Researcher: The target is the bacterial ribosomal silencing factor RsfS: MTPMEKARLCLATILERKAVDPVLLHVEGLTTVADYFLITGGNSTRQVQAISRHLQRTLKDKGVKAYGVEGEQEGRWVLLDYGEVVIHVFYQPVREFYDLEGLWVEAPEVSLET

The starting antibody Fv, numbered sequentially along each chain, is: VH: QVQLQESGPGLVKPSETLSLTCTVSGFSVDDYLLHWVRQAPGKGLEWLGVIGPEGLLNYNTPFTSRLTISVDTSKNQFSLKLSSVTAADTAVYYCARQRSSYFDHWGQGTLVTVSS VL: EIVLTQSPDFQSVTPKEKVTITCRASQSLRKKLHWYQQKPDQSPKLLIKHASTLVSGIPSRFSGSGSGTDFTLTINSLEAEDAATYYCQQYHGGRSTFGQGTKLEIK

In silico complex, binder last:
Amino acid sequence: MTPMEKARLCLATILERKAVDPVLLHVEGLTTVADYFLITGGNSTRQVQAISRHLQRTLKDKGVKAYGVEGEQEGRWVLLDYGEVVIHVFYQPVREFYDLEGLWVEAPEVSLET
Amino acid sequence: QVQLQESGPGLVKPSETLSLTCTVSGFSVDDYLLHWVRQAPGKGLEWLGVIGPEGLLNYNTPFTSRLTISVDTSKNQFSLKLSSVTAADTAVYYCARQRSSYFDHWGQGTLVTVSS
Amino acid sequence: EIVLTQSPDFQSVTPKEKVTITCRASQSLRKKLHWYQQKPDQSPKLLIKHASTLVSGIPSRFSGSGSGTDFTLTINSLEAEDAATYYCQQYHGGRSTFGQGTKLEIK
């Protein structure tokens, strides 16, 4: 599975739980952490948790296991590390407060259409 | 319809605590970043602080020792307390709702005069 | 702290003229700079968000431009009702600041 294929699988999966305003950033060459950041949110901490759990289950069923998951118990800012793709799932006010997307102004946004 | 409305005493004595409440409708205080902004007569806008869900809170640096912003979810309100006031705290006080990085809705403002 | 410096502080203008107001930031904001209009005894009203996006219901004579540290609000053909004070504003990392304001009066 290519990094882009993994990123698109993650995107399709989070949308099945009504993830809010997803943004896919191509960060290859800007950081060594990943090739793609997928940033999204939920309208409640419970929705954030549901998105995270659904993502993990769906990827596990396809043989893709997370290297790490942080923040899921609180549901305010969940980080899911899948190697080439790192997913951030925020409760929307937390997303706006910290403005993570503003830290990667040089990263191109990837079109969300196939 | 989104609305914000400031309320509280219009006159406060020096050295006492200024206390204001913003009542909101059309949205929940739990779902947004909410701000207090003031404007001394004939002067510009001065940001005081922000409160959001689950402990998101920040104050403008000069006010950190005197300012308390809090939320009452059951009443759909958030509040401002400013202790040890002086005449320099005389201003119109606004509450405002944040969307993205801008303030999309404001209250009409309430004048607070600090005078003996 | 991000400081916003507006210019000019005050301008007396004739109707139909083009008016330009600037806002300079002490560090890069990219496009996260917003403009407000405040008429006497009224609360501020959002005009332009993200440097150049006109808010729904705001007349097309208003426009915004710039990115980074230098931003401009333009009123193409001034109307008498545009006499007001104009503020730029930013928010980053849990903190917001305003410019000191630019007052426009009609001659």

Modeller: Every structure here is computed, and every effect on binding is predicted from those structures rather than measured.

Researcher: The first step is heavy-chain P53N/Q98K. P53 rests against target Y91 and P93, while Q98 only grazes target E96. Is this bad news for binding?

Modeller: Yes, the prediction is very bad news, so the start remains the parent sequence. The variant finds no reliable placement on the target. Losing proline's rigid ring or crowding in a lysine could be responsible, but the two cannot be separated.

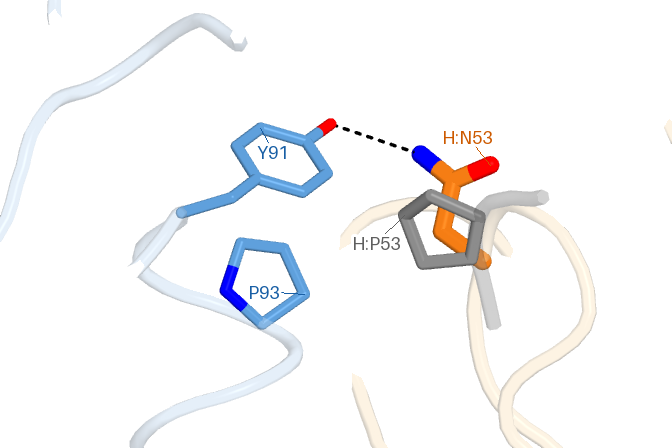
Heavy-chain P53N beside target Y91 and P93, with the old side chain gray, the new one orange and target residues blue. Throughout, dashed lines are the polar contacts of just the one model drawn; the discussion ignores those that don't recur across predictions.

Researcher: Heavy-chain D31 hydrogen-bonds to target Y91, and light-chain K32 forms a salt bridge with target D99. Would you expect heavy-chain D31E with light-chain K32L to destabilise the complex?

Modeller: No, predicted stability stays about the same, and the parent sequence is kept. Both bonds disappear, leaving E31 just brushing target P93 and L32 brushing target D99. Perhaps those bonds gain little over interactions with water.

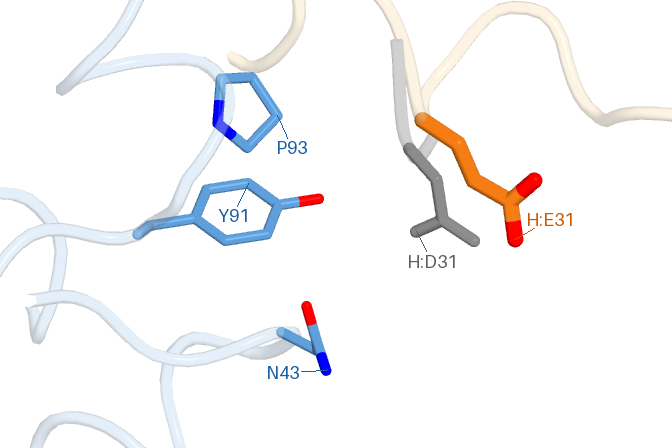
Heavy-chain D31E with target N43, Y91 and P93.

Researcher: Light-chain G93 hardly reaches target F97. With G93L, is binding tightened or loosened?

Modeller: Seemingly neither, in the model, so the glycine stays. Leucine does reach target L103, but that hydrophobic contact may only repay the cost of fitting a side chain into the loop.

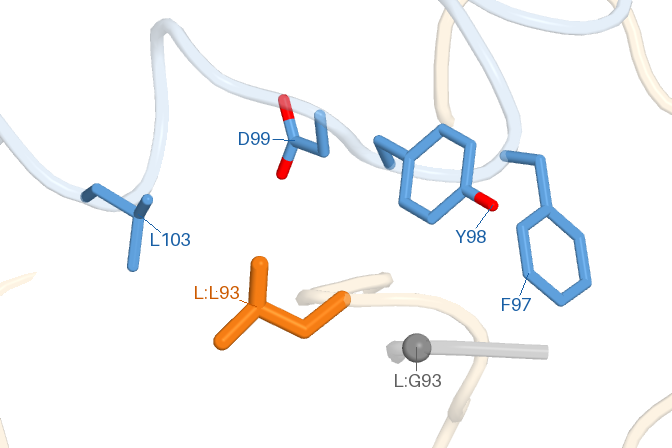
Light-chain G93L with target F97, Y98, D99 and L103.

Researcher: Heavy-chain L33, in CDR-H1, lies against target E96 and F97. How does L33N alter the interaction?

Modeller: The predicted interaction is enhanced, and L33N enters the parent sequence. Asparagine keeps the F97 contact and hydrogen-bonds to the backbone of target P93, while heavy-chain Q98 gains a bond to the backbone of target E96. A small amide probably suits this helix because it can satisfy backbone groups that leucine can only cover.

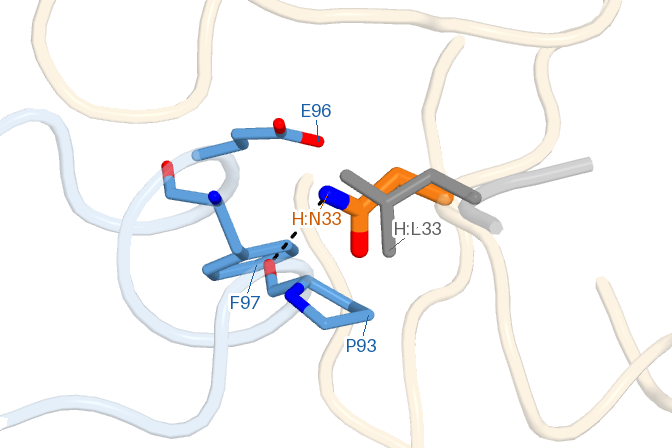
Heavy-chain L33N with target P93, E96 and F97.

Researcher: Heavy-chain D30 now only skims target Y91. Relative to the parent sequence, is D30M a tighter or a looser binder?

Modeller: Neither; predicted affinity roughly matches, and the mutation is dropped. Methionine makes no lasting contact with the target, which suggests a position too peripheral to matter much.

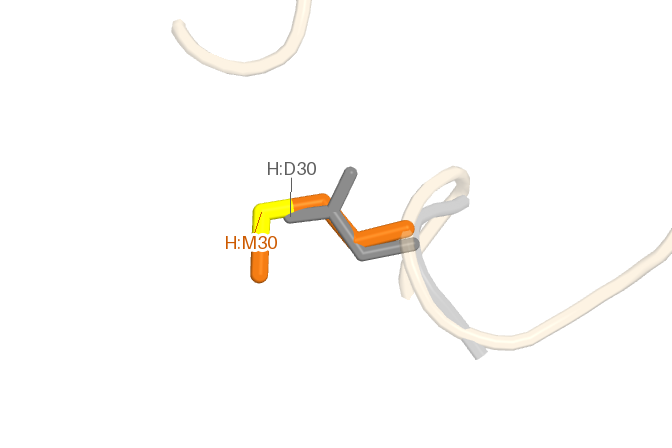
Heavy-chain D30M, with no target residue near enough to draw.

Researcher: Heavy-chain E54 leans on target R76 and forms a salt bridge with it. Is E54D bad news for binding?

Modeller: No, it is predicted to be neither good nor bad, so E54 stays. The shorter acid keeps both interactions with R76, which probably explains the tie. Elsewhere, heavy-chain P53 gains contact with target V94 and light-chain S28 loses contact with target V105.

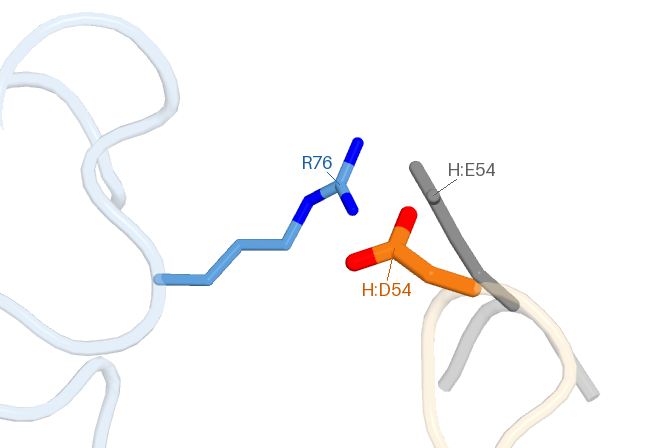
Heavy-chain E54D beside target R76.

Researcher: Heavy-chain Q98 bonds to the backbone of target E96, and light-chain G93 grazes target F97, Y98 and D99. Would you expect heavy-chain Q98M with light-chain G93I to destabilise the complex?

Modeller: No, the complex is predicted to be stabilised, and both mutations join the parent sequence. M98 loses the hydrogen bond and scarcely meets E96. I93, however, settles against target G102 and L103, and its backbone bonds to target D99. The gain at target V94 and loss at V105 recur. The new light-chain contacts may outweigh the lost bond, though this step isolates neither mutation.

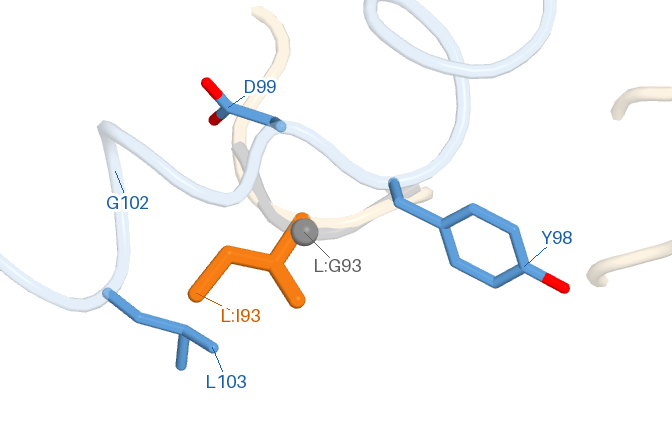
Light-chain G93I with target Y98, D99, G102 and L103.

Researcher: Next, heavy-chain V50P comes with light-chain I93V. V50 sits against target F97, and I93 holds target D99, G102 and L103. Is binding tightened or loosened?

Modeller: Greatly loosened, by the look of the prediction, and both are discarded. No dependable bound arrangement emerges. Proline lacks a backbone NH and could distort the strand at the start of CDR-H2, while valine offers less reach than isoleucine; either might contribute.

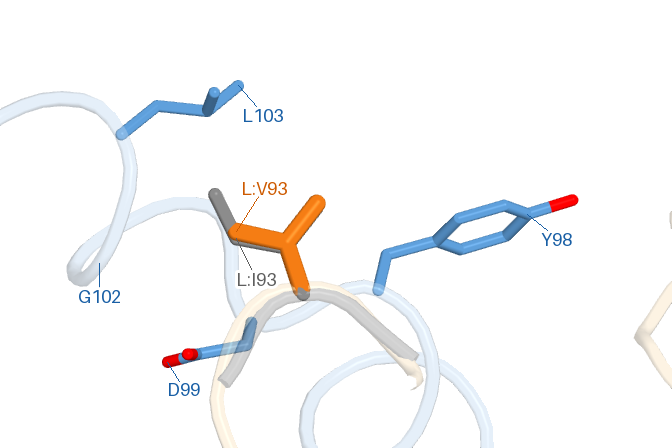
Light-chain I93V laid onto the parent pose, with target Y98, D99, G102 and L103.

Researcher: How does light-chain I93W alone alter the interaction, replacing that same isoleucine beside target D99, G102 and L103?

Modeller: The modelled interaction is diminished, so I93 stays. Tryptophan still covers G102 and L103, but the backbone bond to D99 goes, as does the contact between light-chain H92 and target G102. The large ring probably nudges CDR-L3 out of place.

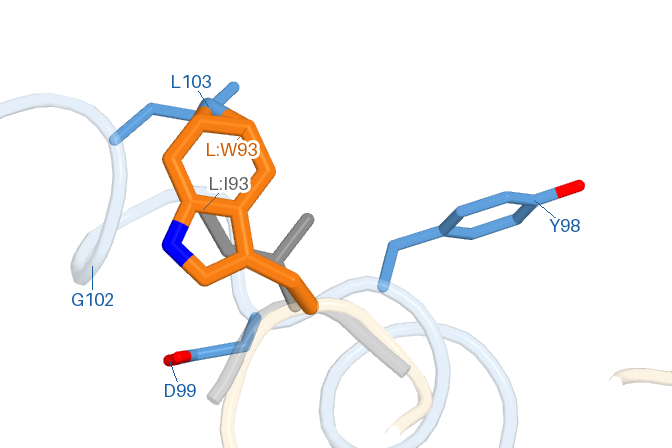
Light-chain I93W with target Y98, D99, G102 and L103.

Researcher: Heavy-chain S101, in CDR-H3, has no consistent contact with the target. Is S101Y a tighter or a looser binder than the parent sequence?

Modeller: Tighter, as predicted, and it is carried forward. Tyrosine lies against target E96 and D99 and hydrogen-bonds to D99, while heavy-chain M98 now packs against target E96 too. The ring apparently spans a gap that serine cannot, bringing both surface and a hydrogen-bond donor to this acidic patch.

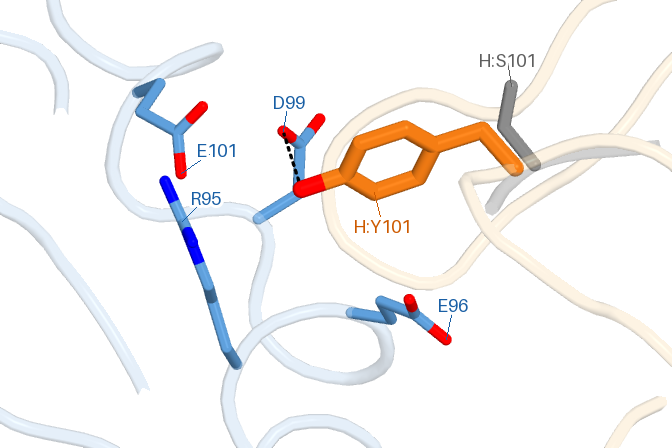
Heavy-chain S101Y with target R95, E96, D99 and E101.

Researcher: Heavy-chain N33 bonds to the target P93 backbone and touches F97; light-chain I93 still meets target D99, G102 and L103. Is heavy-chain N33L with light-chain I93Q bad news?

Modeller: Yes, it is bad news for predicted binding, and neither is kept. L33 touches target P93, E96 and F97 without the hydrogen bond. Q93 keeps its backbone bond and packs against target D99 and L103, but leaves G102. Other contacts shift both ways, including a new bond from heavy-chain Y101 to target E101. Undoing the helpful L33N probably costs something; glutamine's share is unclear.

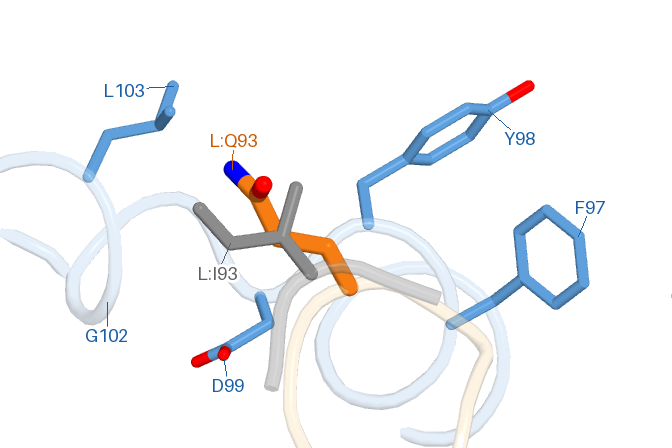
Light-chain I93Q with target F97, Y98, D99, G102 and L103.

Researcher: Heavy-chain S100 bonds through its backbone to target E96, and light-chain I93 has the same partners as before. Would you expect heavy-chain S100A with light-chain I93F to destabilise the complex?

Modeller: Yes, the modelled complex is destabilised, and the parent sequence stands. A100 preserves its backbone bond. F93 lies against target Y98 and L103, giving up G102 and the D99 bond. The resemblance to tryptophan suggests that aromatic rings fit poorly here, although S100A may contribute.

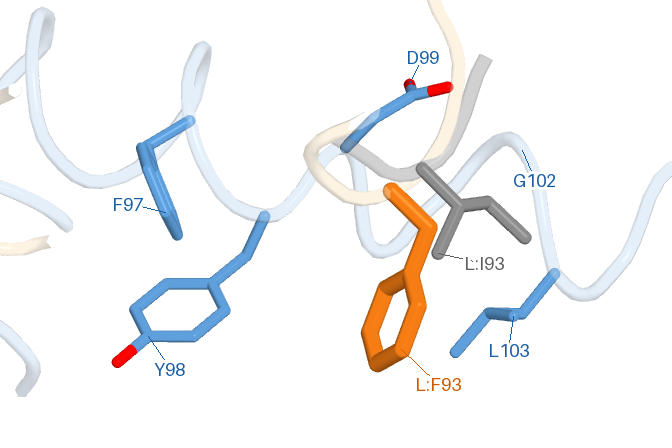
Light-chain I93F with target F97, Y98, D99, G102 and L103.

Researcher: Heavy-chain E54 has its salt bridge to target R76, and heavy-chain M98 rests on target E96. With E54G/M98Q, is binding tightened or loosened?

Modeller: Tightened, going by the prediction, and both enter the parent sequence. G54 hardly reaches R76, but Q98 regains its bond to the E96 backbone. Light-chain Y91 gains packing against target E96, while heavy-chain P53 loses target V94. The salt bridge appears dispensable; the benefit could come from the restored amide, glycine's flexibility, or both.

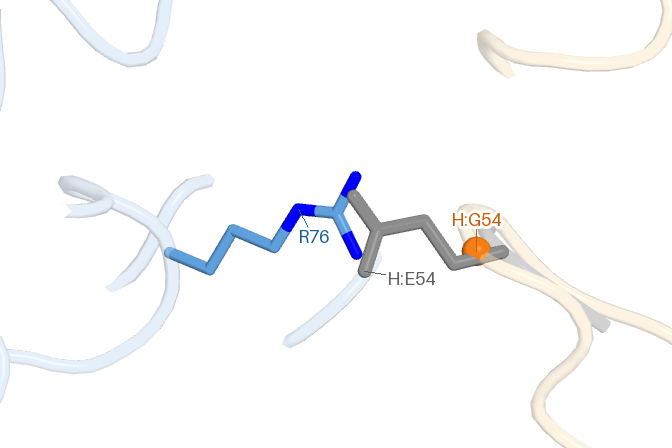
Heavy-chain E54G beside target R76.

Researcher: Heavy-chain G54 and S100 now only brush target R76 and E96, respectively. How does G54K/S100D alter the interaction?

Modeller: The predicted interaction is sharply diminished, and the pair is rejected. There is no trustworthy structure to read contacts from. Repulsion is plausible, since lysine would approach the positive R76 and aspartate the negative E96, but neither can be singled out.

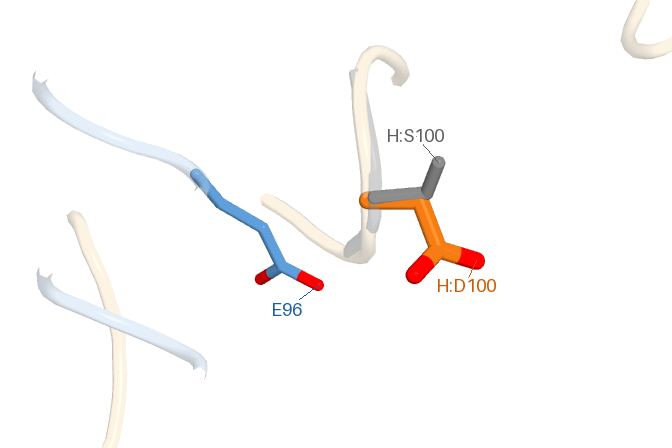
Heavy-chain S100D laid onto the parent pose, beside target E96.

Researcher: Heavy-chain L56, in CDR-H2, nestles against target V94, F97 and Y98. Is L56W a tighter or a looser binder than the parent sequence?

Modeller: Far looser, by prediction, so leucine stays. The model cannot place this variant with any certainty. Leucine probably fills that hydrophobic patch already, leaving no room for tryptophan's rigid double ring.

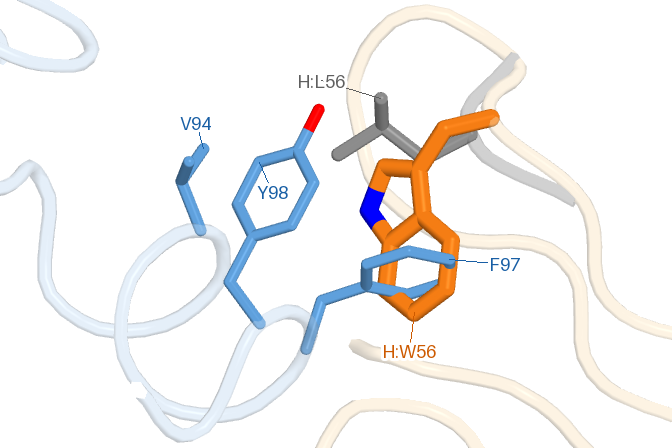
Heavy-chain L56W laid onto the parent pose, with target V94, F97 and Y98.

Researcher: Heavy-chain Q98 hydrogen-bonds to the backbone of target E96. Is Q98R bad news for binding?

Modeller: Yes, the computed result is bad news, and Q98 is retained. Arginine keeps that bond, but light-chain Y91 loses both its packing against target E96 and its bond to that residue's backbone. Despite the complementary charge, the longer side chain seems to disturb its neighbours.

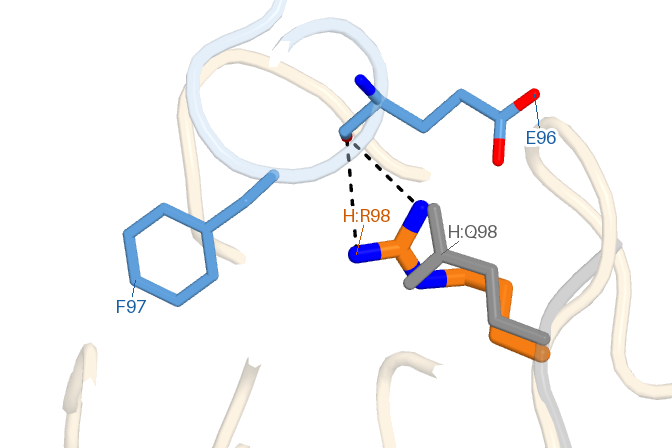
Heavy-chain Q98R with target E96 and F97.

Researcher: Would you expect heavy-chain L57I/Q98E to destabilise the complex? L57 only grazes target F97, and Q98 has that bond to target E96.

Modeller: Yes, it is predicted to be destabilised, so the parent sequence is unchanged. I57 remains marginal, while E98 loses the bond and puts a negative charge beside target E96. Light-chain Y91 also loses its bond to the E96 backbone, though heavy-chain N58 gains contact with target F97. Repulsion is a likely reason, but Q98E is not tested alone.

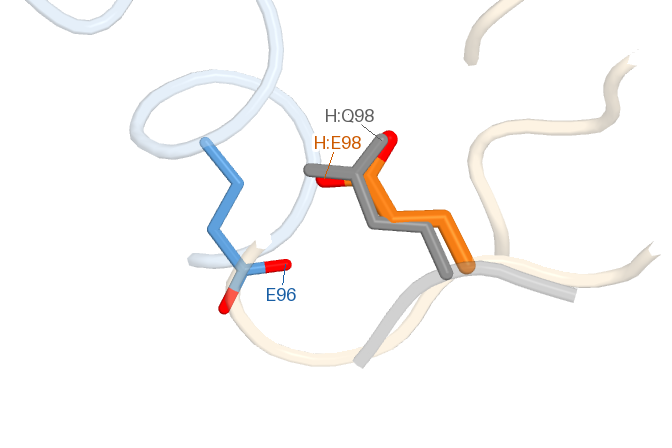
Heavy-chain Q98E beside target E96.

Researcher: Heavy-chain D30 skims target Y91, and heavy-chain V50 lies against target F97. With D30G/V50L, is binding tightened or loosened?

Modeller: Seemingly neither, in the prediction, and the pair is not adopted. G30 has no persistent target contact, and L50 meets F97 as valine does, so a slightly larger aliphatic side chain appears tolerated.

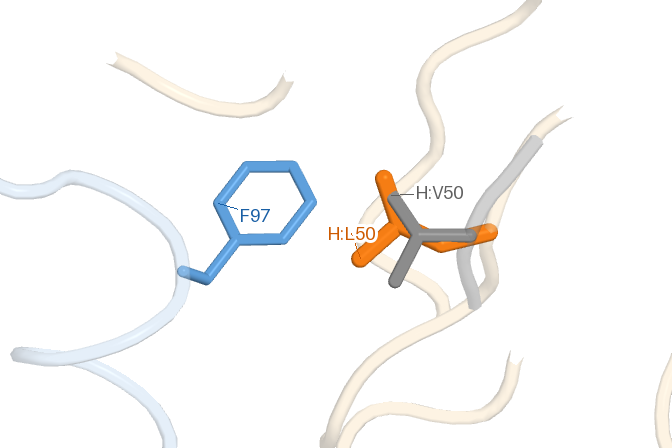
Heavy-chain V50L beside target F97.

Researcher: Which design is best overall?

Modeller: The one carrying heavy-chain L33N/E54G/S101Y and light-chain G93I. Its interface is confidently modelled, and it is predicted to bind far better than the start: VH: QVQLQESGPGLVKPSETLSLTCTVSGFSVDDYNLHWVRQAPGKGLEWLGVIGPGGLLNYNTPFTSRLTISVDTSKNQFSLKLSSVTAADTAVYYCARQRSYYFDHWGQGTLVTVSS VL: EIVLTQSPDFQSVTPKEKVTITCRASQSLRKKLHWYQQKPDQSPKLLIKHASTLVSGIPSRFSGSGSGTDFTLTINSLEAEDAATYYCQQYHIGRSTFGQGTKLEIK

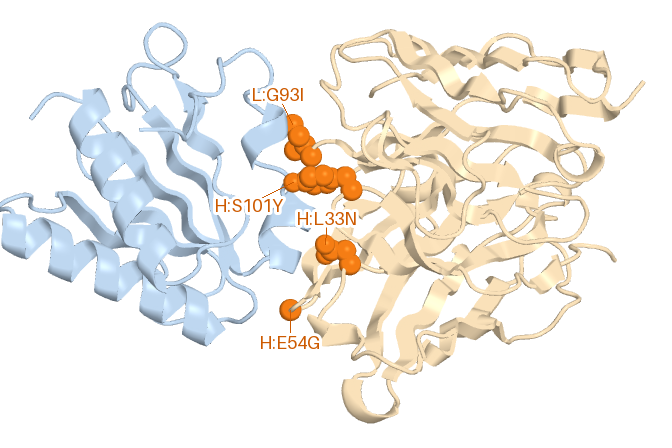
The whole final complex, with the target pale blue, the binder pale orange and side chains that differ from the start as orange spheres.

Researcher: What does this target want from a binder?

Modeller: The predictions favor snug packing on the target helix from P93 to Y98, especially F97, together with hydrogen bonds to its backbone. On the heavy chain, that means neutral amides at 33 and 98, valine or leucine at 50, leucine at 56, and tyrosine at 101 to reach target E96 and D99. Heavy-chain P53 is worth keeping, whereas the acids at heavy-chain 30 and 54 appear dispensable.

Light-chain Y91 and G94 also bond to that helix's backbone, and light-chain R30 engages target V105, A107 and E109. At light-chain 93, the best designs have isoleucine, which covers target G102 and L103 while keeping a backbone bond to D99.

The predictions disfavor tryptophan at heavy-chain 56 or light-chain 93, and arginine at heavy-chain 98. Paired mutations also argue, less certainly, against phenylalanine at light-chain 93, proline at heavy-chain 50, other charges at heavy-chain 98, and like charges facing target R76 or E96.